User: The target is a SnoaL-like domain-containing protein from Alphaproteobacteria: MTDQTITDAEKAFAPIRAYIDALNSGDVDGVRAAYHFPHVLFNRGRVVHYPTADSFSLGDFLNRVGPDGWVRSSIDSHRVVLSGPQKVHFDVRFTRWRADGSAIGVHHSLYIVTEIDGRWGLQSRSSYG

The starting binder is an antibody Fv: VH: DVQLQESGPGLVKPSQSLSLTCTVTGYSIPGVAVYNWIRQFPGNKLEWMGYIVGKNRAFYNPSLKSRISITRDTSKNQFFLQLNSVTTEDTATYYCAIFYEHSSYWGQGTLVTVSA VL: DIVLTQSPTIMSVSPGEKVTLTCSASSSVNTKTFYWYQQKPGSSPKVWIYSTSKLASGVPARFSGSGSGTSYSLTISSMEAEDAASYFCLQNHGYVFTFGGGTKLELK

Here is the predicted structure of the unmutated complex.
């Protein structure tokens, strides 16, 4: 196991933290900056393709979680599932929260990050809600 | 042992802005907490004014949203209320409060009187 | 916006009597984020009941909460002197919190 493999996994997770921080702030440009495009979401039997940054908005997410009272998410833990040169698959456990500080629930997602032109970015998400 | 303390002027003239600071001590609250301002009028009625969550996501009572601003300085563990264009009807005891996991942590409250 | 109505504004009760405080909502509210607060003079409000029916830490077992939809209640099975306080309902719908007007519970 080399220092380079550990460093790559640490660098590869940074876009996921940036994505969650931007999502929590309602910052669509921050989310776009954390992603690579084309970006793909697989969620509840839907495949959603975002070919460019302009094709992405927060509307679908906010419509989906708004009835539950979502105000922010927190990352609980993450685990490398598969890694190789310029690509890492993360199992990410996170919690969604309401305004009263109560938990909506715990969620797991598979996040695929890739290094393109020296930048790690979140390329694809497989989510359960 | 989380403690909250409101600070700011106790007397404000009509049409001016009311500015309050909440200082939080006792570091046991995770970053998922919700940071509120709540006021209590003479006659005991409570009104939720707004909260901030995370870095800068603020949400306001619709009745106040044209005049209110809530901000946070995480480096100083403080959050702030600004209420513009006050009238005598804004005279109240102002509380800061943190909501977390069905619990709430409140300051002692500070009376702000709006008077000519 | 959802309006929470509590009546009466003041209720006087003898020691040992059963107390029922009510809170009516203008439209259906989320039972998971419905609260009762207790406030004594000179003190800030405290969460007393959360998620409609769950007692906060340290709340005596004589207290209970119930409700759904637009109708909620707090019950004290036997009034004690220390229960004299103001009681407020609170709800969260979407991003907004609303307090009820409160009921002052007095010992007769």
């Amino acid at each position: 196991m080399t220092d380079q493999t550990i460093t790559d996994a640490e660098k590869a997770f940074a876009p996921i933290r940036a994505y969650i921080d931007a999502l929590n702030s309602g910052d669509v440009d921050g989310v776009r900056a954390a992603y690579h495009f084309p970006h793909v979401l697989f969620n509840r039997g839907r495949v959603v393709h975002y070919p460019t940054a302009d094709s992405f908005s927060l509307g679908d997410f906010l419509n989906r979680v708004g009835p539950d009272g979502w105000v922010r998410s927190s990352i609980d833990s993450h685990r490398v599932v598969l890694s190789g040169p310029q690509k890492v698959h993360f199992d990410v456990r996170f919690t969604r929260w309401r305004a009263d500080g109560s938990a909506i629930g715990v969620h797991h997602s598979l996040y695929i990050v890739t290094e393109i032109d020296g930048r790690w970015g979140l390329q694809s998400r497989s989510s359960y809600g | 042992d989380v403690q909250l303390q409101e600070s700011g002027p106790g007397l404000v003239k009509p049409s001016q802005s009311l500015s309050l600071t909440c200082t939080v001590t006792g570091y046991s609250i995770p970053g998922v907490a919700v940071y509120n301002w709540i006021r209590q009028f003479p006659g005991n009625k409570l009104e939720w004014m707004g909260y901030i969550v995370g870095k800068n996501r603020a949400f306001y009572n619709p009745s106040l949203k044209s005049r209110i601003s809530i901000t946070r300085d995480t480096s100083k563990n403080q959050f702030f209320l600004q209420l513009n264009s006050v009238t005598t009807e804004d005279t109240a005891t102002y509380y800061c409060a943190i909501f977390y996991e069905h619990s709430s942590y409140w300051g002692q409250g500070t009376l702000v009187t709006v008077s000519a | 916006d959802i309006v929470l109505t509590q009546s009466p504004t003041i209720m006087s009760v003898s020691p040992g009597e059963k107390v029922t405080l009510t809170c009516s909502a203008s439209s259906s509210v989320n039972t998971k984020t419905f609260y009762w607060y207790q406030q004594k003079p000179g003190s800030s409000p405290k969460v007393w009941i959360y998620s409609t029916s769950k007692l906060a830490s340290g709340v005596p077992a004589r207290f209970s909460g119930s409700g759904s939809g637009t109708s909620y209640s707090l019950t004290i099975s036997s009034m004690e002197a220390e229960d004299a306080a103001s009681y407020f309902c609170l709800q969260n719908h979407g991003y907004v919190f609303t307090f009820g007007g409160g009921t002052k519970l007095e010992l007769k």

Where do they meet?

Reply: The modelled site spans the target's Asn24 to Gly26, the stretch from Leu62 to Arg72, and the loop from Arg98 to Ala103. Binder residues are marked HC or LC for heavy or light chain, numbered sequentially along each; unmarked residues are the target's. All structures and binding effects here are computed, not measured. Each design is built on and compared with the template, the best design so far.

User: HC Tyr51, in CDR-H2, rests against Val71 and Ala99. Could mutating it to Lys cost the binder some grip?

Reply: Yes, the predicted grip loosens sharply, and no reliable bound arrangement emerges. A charged, flexible side chain probably suits these nonpolar residues less than an aromatic ring does.

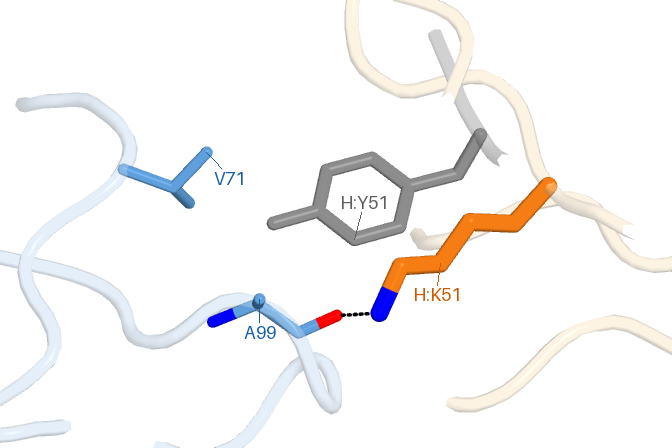
HC Tyr51 to Lys beside Val71 and Ala99, with the old side chain gray, the new one orange and target residues blue. Dashes in these pictures mark polar contacts in a single prediction; a bond that most other predictions lack is treated as absent in the text.

User: Does pairing HC Tyr51 to Phe with LC Tyr95 to Asp give the target a stronger partner? Both tyrosines touch Val71, the latter from CDR-L3.

Reply: No, a much weaker one is predicted, with uncertain placement. Phe lacks the hydroxyl, while Asp replaces a ring with a charge near Val71. Either could be responsible.

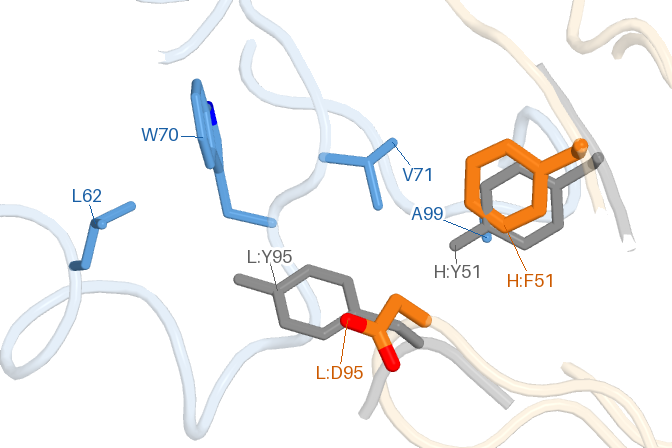
HC Tyr51 to Phe and LC Tyr95 to Asp, with Leu62, Trp70, Val71 and Ala99.

User: HC Arg57, in CDR-H2, hydrogen-bonds to the backbone of Asn24 and Val71 and also contacts Ser25 and Trp70. Comment on changing it to Met together with HC Tyr51 to Trp.

Reply: The pair strongly disfavors predicted binding, and the model cannot settle on a complex. Met cannot donate arginine's hydrogen bonds, and Trp may crowd Val71 and Ala99, but their effects cannot be separated.

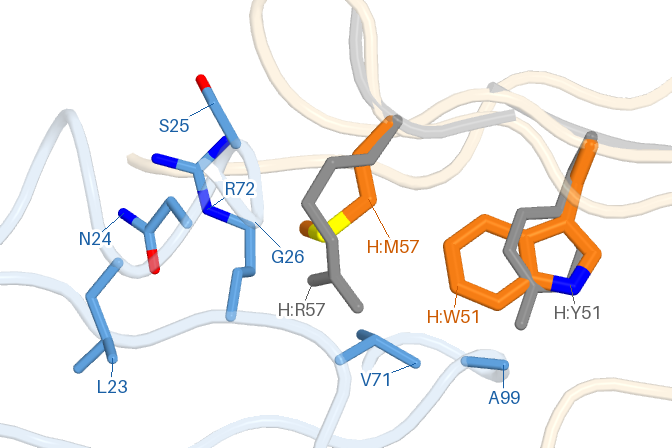
HC Arg57 to Met and HC Tyr51 to Trp, laid onto the template's pose near Asn24, Val71 and Ala99.

User: Should HC Arg57 to Ile alone, at that same backbone contact, be considered a gain-of-binding mutation?

Reply: No, it loses predicted binding. Its position on the target is too uncertain to read contacts from, but Ile presumably lacks the reach and hydrogen-bond donors this spot needs.

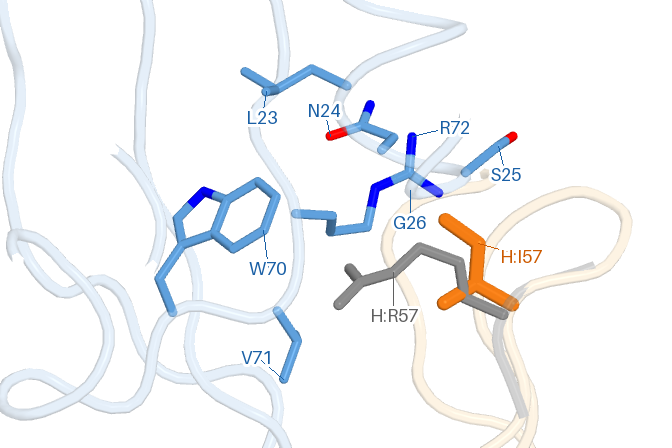
HC Arg57 to Ile, laid onto the template's pose near Asn24, Ser25, Trp70 and Val71.

User: LC Asn92, in CDR-L3, only grazes Ala99 and Asp100. Could Leu there loosen the grip?

Reply: No, the modelled grip tightens. Leu settles against Arg98, Ala99 and Asp100. Even charged residues have nonpolar carbons, and Leu probably covers these better than Asn does. This design becomes the template.

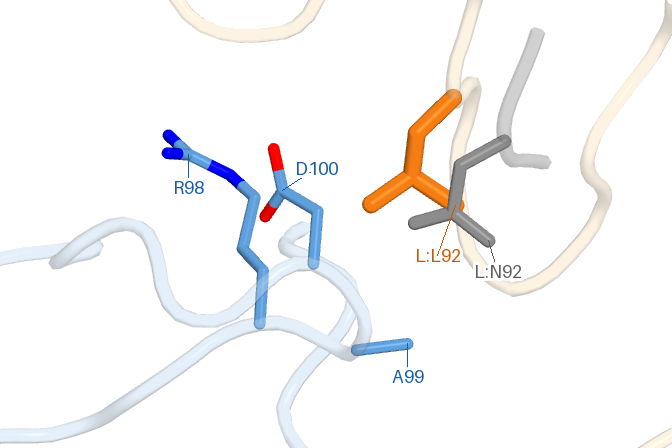
LC Asn92 to Leu beside Arg98, Ala99 and Asp100.

User: HC His102, in CDR-H3, forms a backbone-to-backbone hydrogen bond with Asp100 and touches the target's Ser102. Check whether HC His102 to Arg makes a stronger partner.

Reply: Yes, a stronger one is predicted. Arg keeps both contacts and also lies against Gly101. Its long, flexible chain may follow the loop better, and its charge may complement Asp100, though no salt bridge appears. The mutation joins the template.

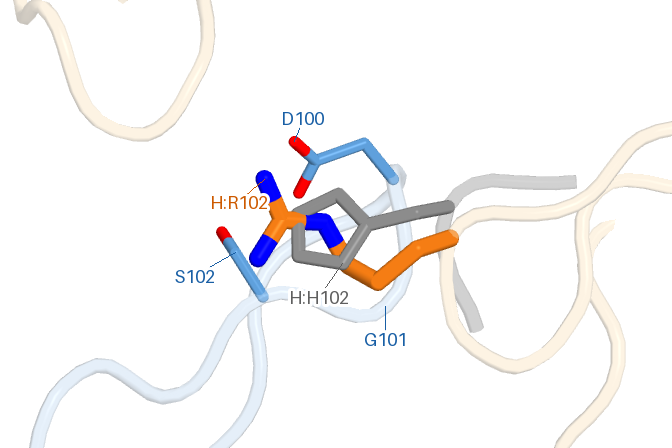
HC His102 to Arg with the target's Asp100, Gly101 and Ser102.

User: LC Tyr35, in CDR-L1, leans on Asp100 and hydrogen-bonds to both its side chain and backbone. Does Val there favor or disfavor binding?

Reply: It disfavors binding in the model. Val makes no lasting target contact, and HC Arg102 loses its backbone bond to Asp100, although HC Val32 picks up Asn24. Tyrosine's length and hydroxyl seem to hold the loop in place.

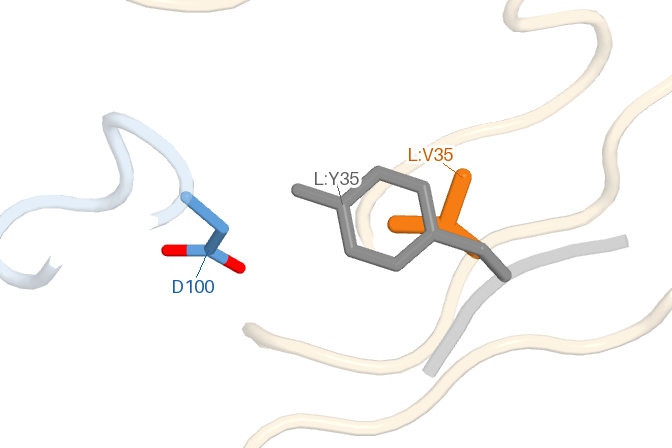
LC Tyr35 to Val near Asp100.

User: HC Arg102 lines the loop from Asp100 to Ser102, and LC Lys32, in CDR-L1, brushes Asp100 and Ser102. Does HC Arg102 to Trp with LC Lys32 to Arg gain binding?

Reply: No, predicted binding drops. Trp keeps the backbone bond and Ser102 contact but misses Gly101. LC Arg32 only skims Asp100, and LC Thr33 loses touch with Arg98. A rigid, uncharged ring may fit this loop less well, but neither mutation is isolated.

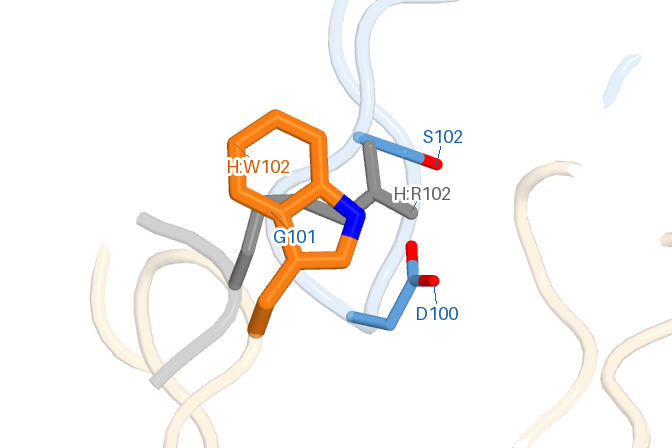
HC Arg102 to Trp with the target's Asp100, Gly101 and Ser102.

User: Could LC Lys32 to Asn, on its own at that loop's edge, cost some grip?

Reply: No, the computed grip stays about as before. Asn lightly touches Arg98, Asp100, Ser102 and Ala103. HC Val32 gains a backbone hydrogen bond to Arg72 and HC Tyr51 a contact with Val71, while HC Arg102 slips off Gly101. Lysine's charge appears dispensable, and the template is unchanged.

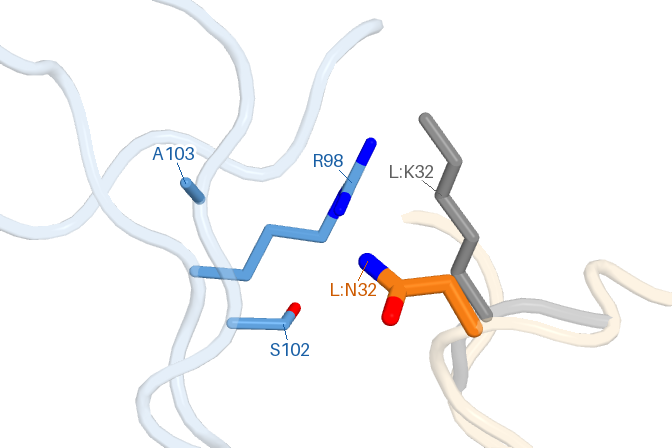
LC Lys32 to Asn near Arg98, Ser102 and Ala103.

User: LC Thr33, in CDR-L1, sits against Arg98 and Asp100. Would His there give the target a stronger partner?

Reply: No, a far weaker one, by prediction. His does hydrogen-bond to Arg98 and Asp100, but HC Arg102 loses its backbone bond and its contacts with Gly101 and Ser102. The larger ring probably shifts the loop away from CDR-H3, so new hydrogen bonds can come at a net cost.

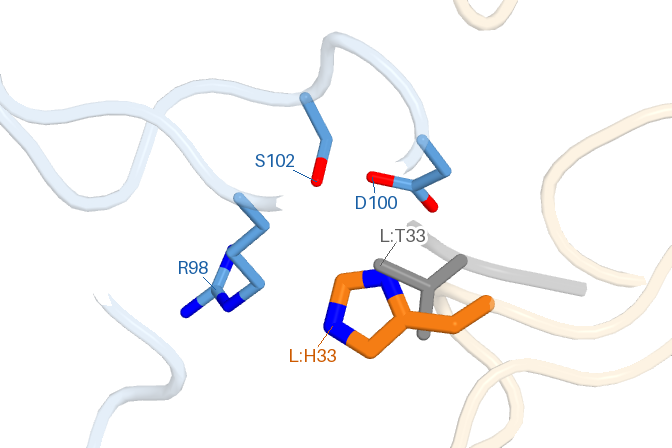
LC Thr33 to His with Arg98, Asp100 and Ser102.

User: HC Arg57 still bonds to the Asn24 and Val71 backbone, and now lies along Ser25, Gly26, Trp70 and Val71. Comment on HC Arg57 to Val.

Reply: It disfavors predicted binding. Val only just reaches Gly26, and the hydrogen bonds are gone. As with Ile, a short nonpolar side chain seems unable to bridge these two stretches of backbone.

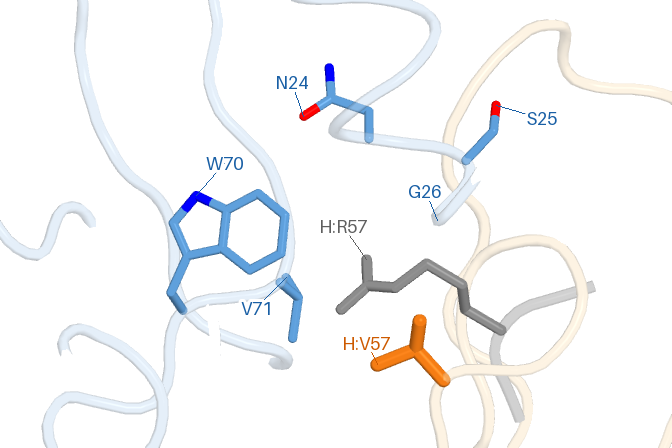
HC Arg57 to Val with Asn24, Ser25, Gly26, Trp70 and Val71.

User: LC Gly94, in CDR-L3, has only a glancing contact with Gly69. Is LC Gly94 to Leu a gain-of-binding mutation?

Reply: No, it is predicted to be about neutral. Leu meets Pro67, while HC Arg102 loses its Gly101 contact. There is apparently room here but little to gain, so the template keeps Gly.

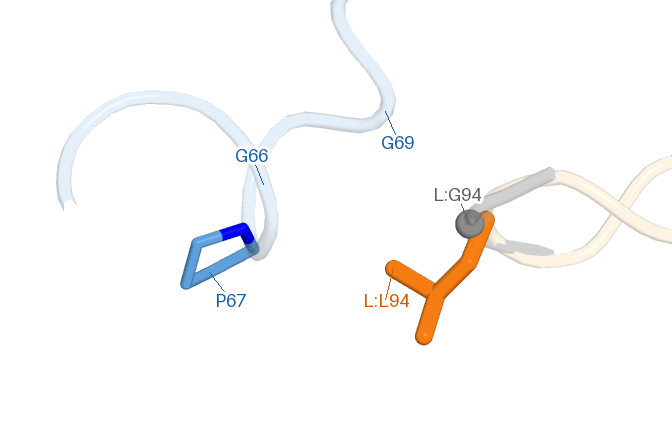
LC Gly94 to Leu near Gly66, Pro67 and Gly69.

User: HC Val32, in CDR-H1, contacts Arg72, and LC Lys32 still brushes Asp100 and Ser102. Could HC Val32 to Phe with LC Lys32 to Asn weaken the hold?

Reply: No, the predicted hold strengthens. Phe spans Val71 and Arg72, Asn stays peripheral, and LC Leu92 gives up its Ala99 contact. Since Asn alone changes little on the same template, Phe probably supplies the gain by covering more of the strand. Both mutations enter the template.

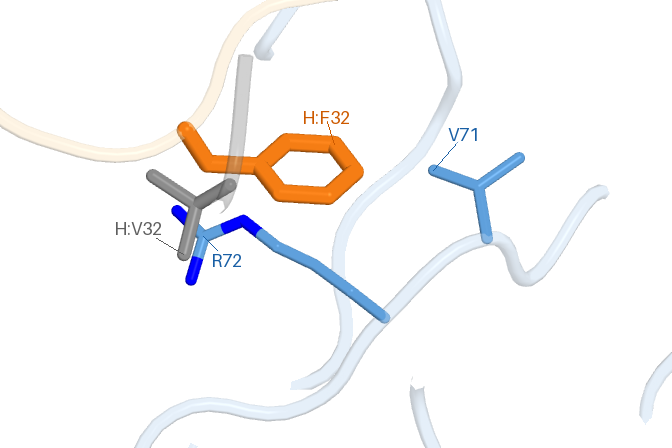
HC Val32 to Phe beside Val71 and Arg72.

User: HC Val53, in CDR-H2, also touches Val71. Does Leu there make a stronger partner?

Reply: No, a roughly equivalent one in the model. Leu keeps the Val71 contact. LC Tyr95 gains a contact with Trp70 as HC Arg57 loses one, and HC Arg102 now bonds to the Asp100 backbone through its side chain instead of its own backbone. Either aliphatic residue seems adequate, and Val stays.

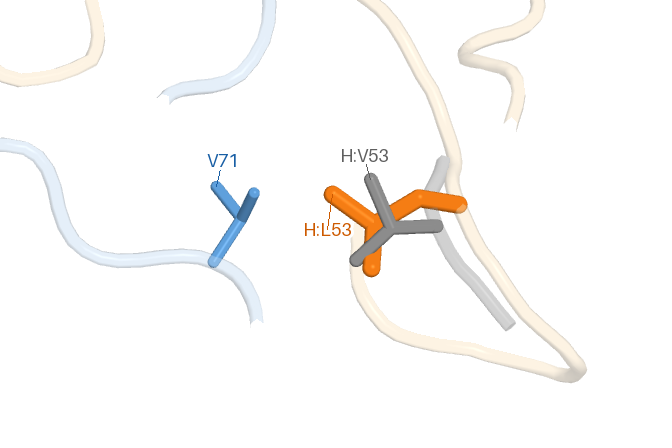
HC Val53 to Leu beside Val71.

User: Which design is best overall?

Reply: The one carrying HC Val32 to Phe, HC His102 to Arg, LC Lys32 to Asn and LC Asn92 to Leu. It is predicted to bind far better than the start, with a confidently modelled interface.

Its sequence is: VH: DVQLQESGPGLVKPSQSLSLTCTVTGYSIPGFAVYNWIRQFPGNKLEWMGYIVGKNRAFYNPSLKSRISITRDTSKNQFFLQLNSVTTEDTATYYCAIFYERSSYWGQGTLVTVSA VL: DIVLTQSPTIMSVSPGEKVTLTCSASSSVNTNTFYWYQQKPGSSPKVWIYSTSKLASGVPARFSGSGSGTSYSLTISSMEAEDAASYFCLQLHGYVFTFGGGTKLELK

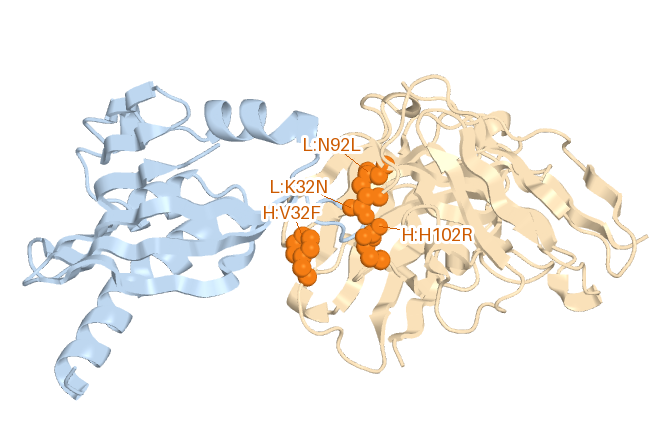
The whole final complex, with the target pale blue, the binder pale orange and side chains that differ from the start as orange spheres.

User: What does this target want from a binder?

Reply: The predictions favor holding two patches. Around Val71 and Arg72, they favor aromatic and nonpolar cover from HC Phe32, HC Tyr51, HC Val53 and LC Tyr95, with HC Arg57 donating hydrogen bonds to the Asn24 and Val71 backbone.

On the loop around Asp100, they favor LC Tyr35 for hydrogen bonding, a compact Thr at LC 33, nonpolar Leu at LC 92 and a long, flexible Arg at HC 102. HC Val34 and LC Phe97 also touch this loop, though neither is varied.

LC 32, LC 94 and HC 53 appear tolerant of the substitutions made there alone. The predictions argue against Lys at HC 51, short nonpolar residues at HC 57 or LC 35, and a bulky His at LC 33, whose new bonds come with lost contacts elsewhere on the loop.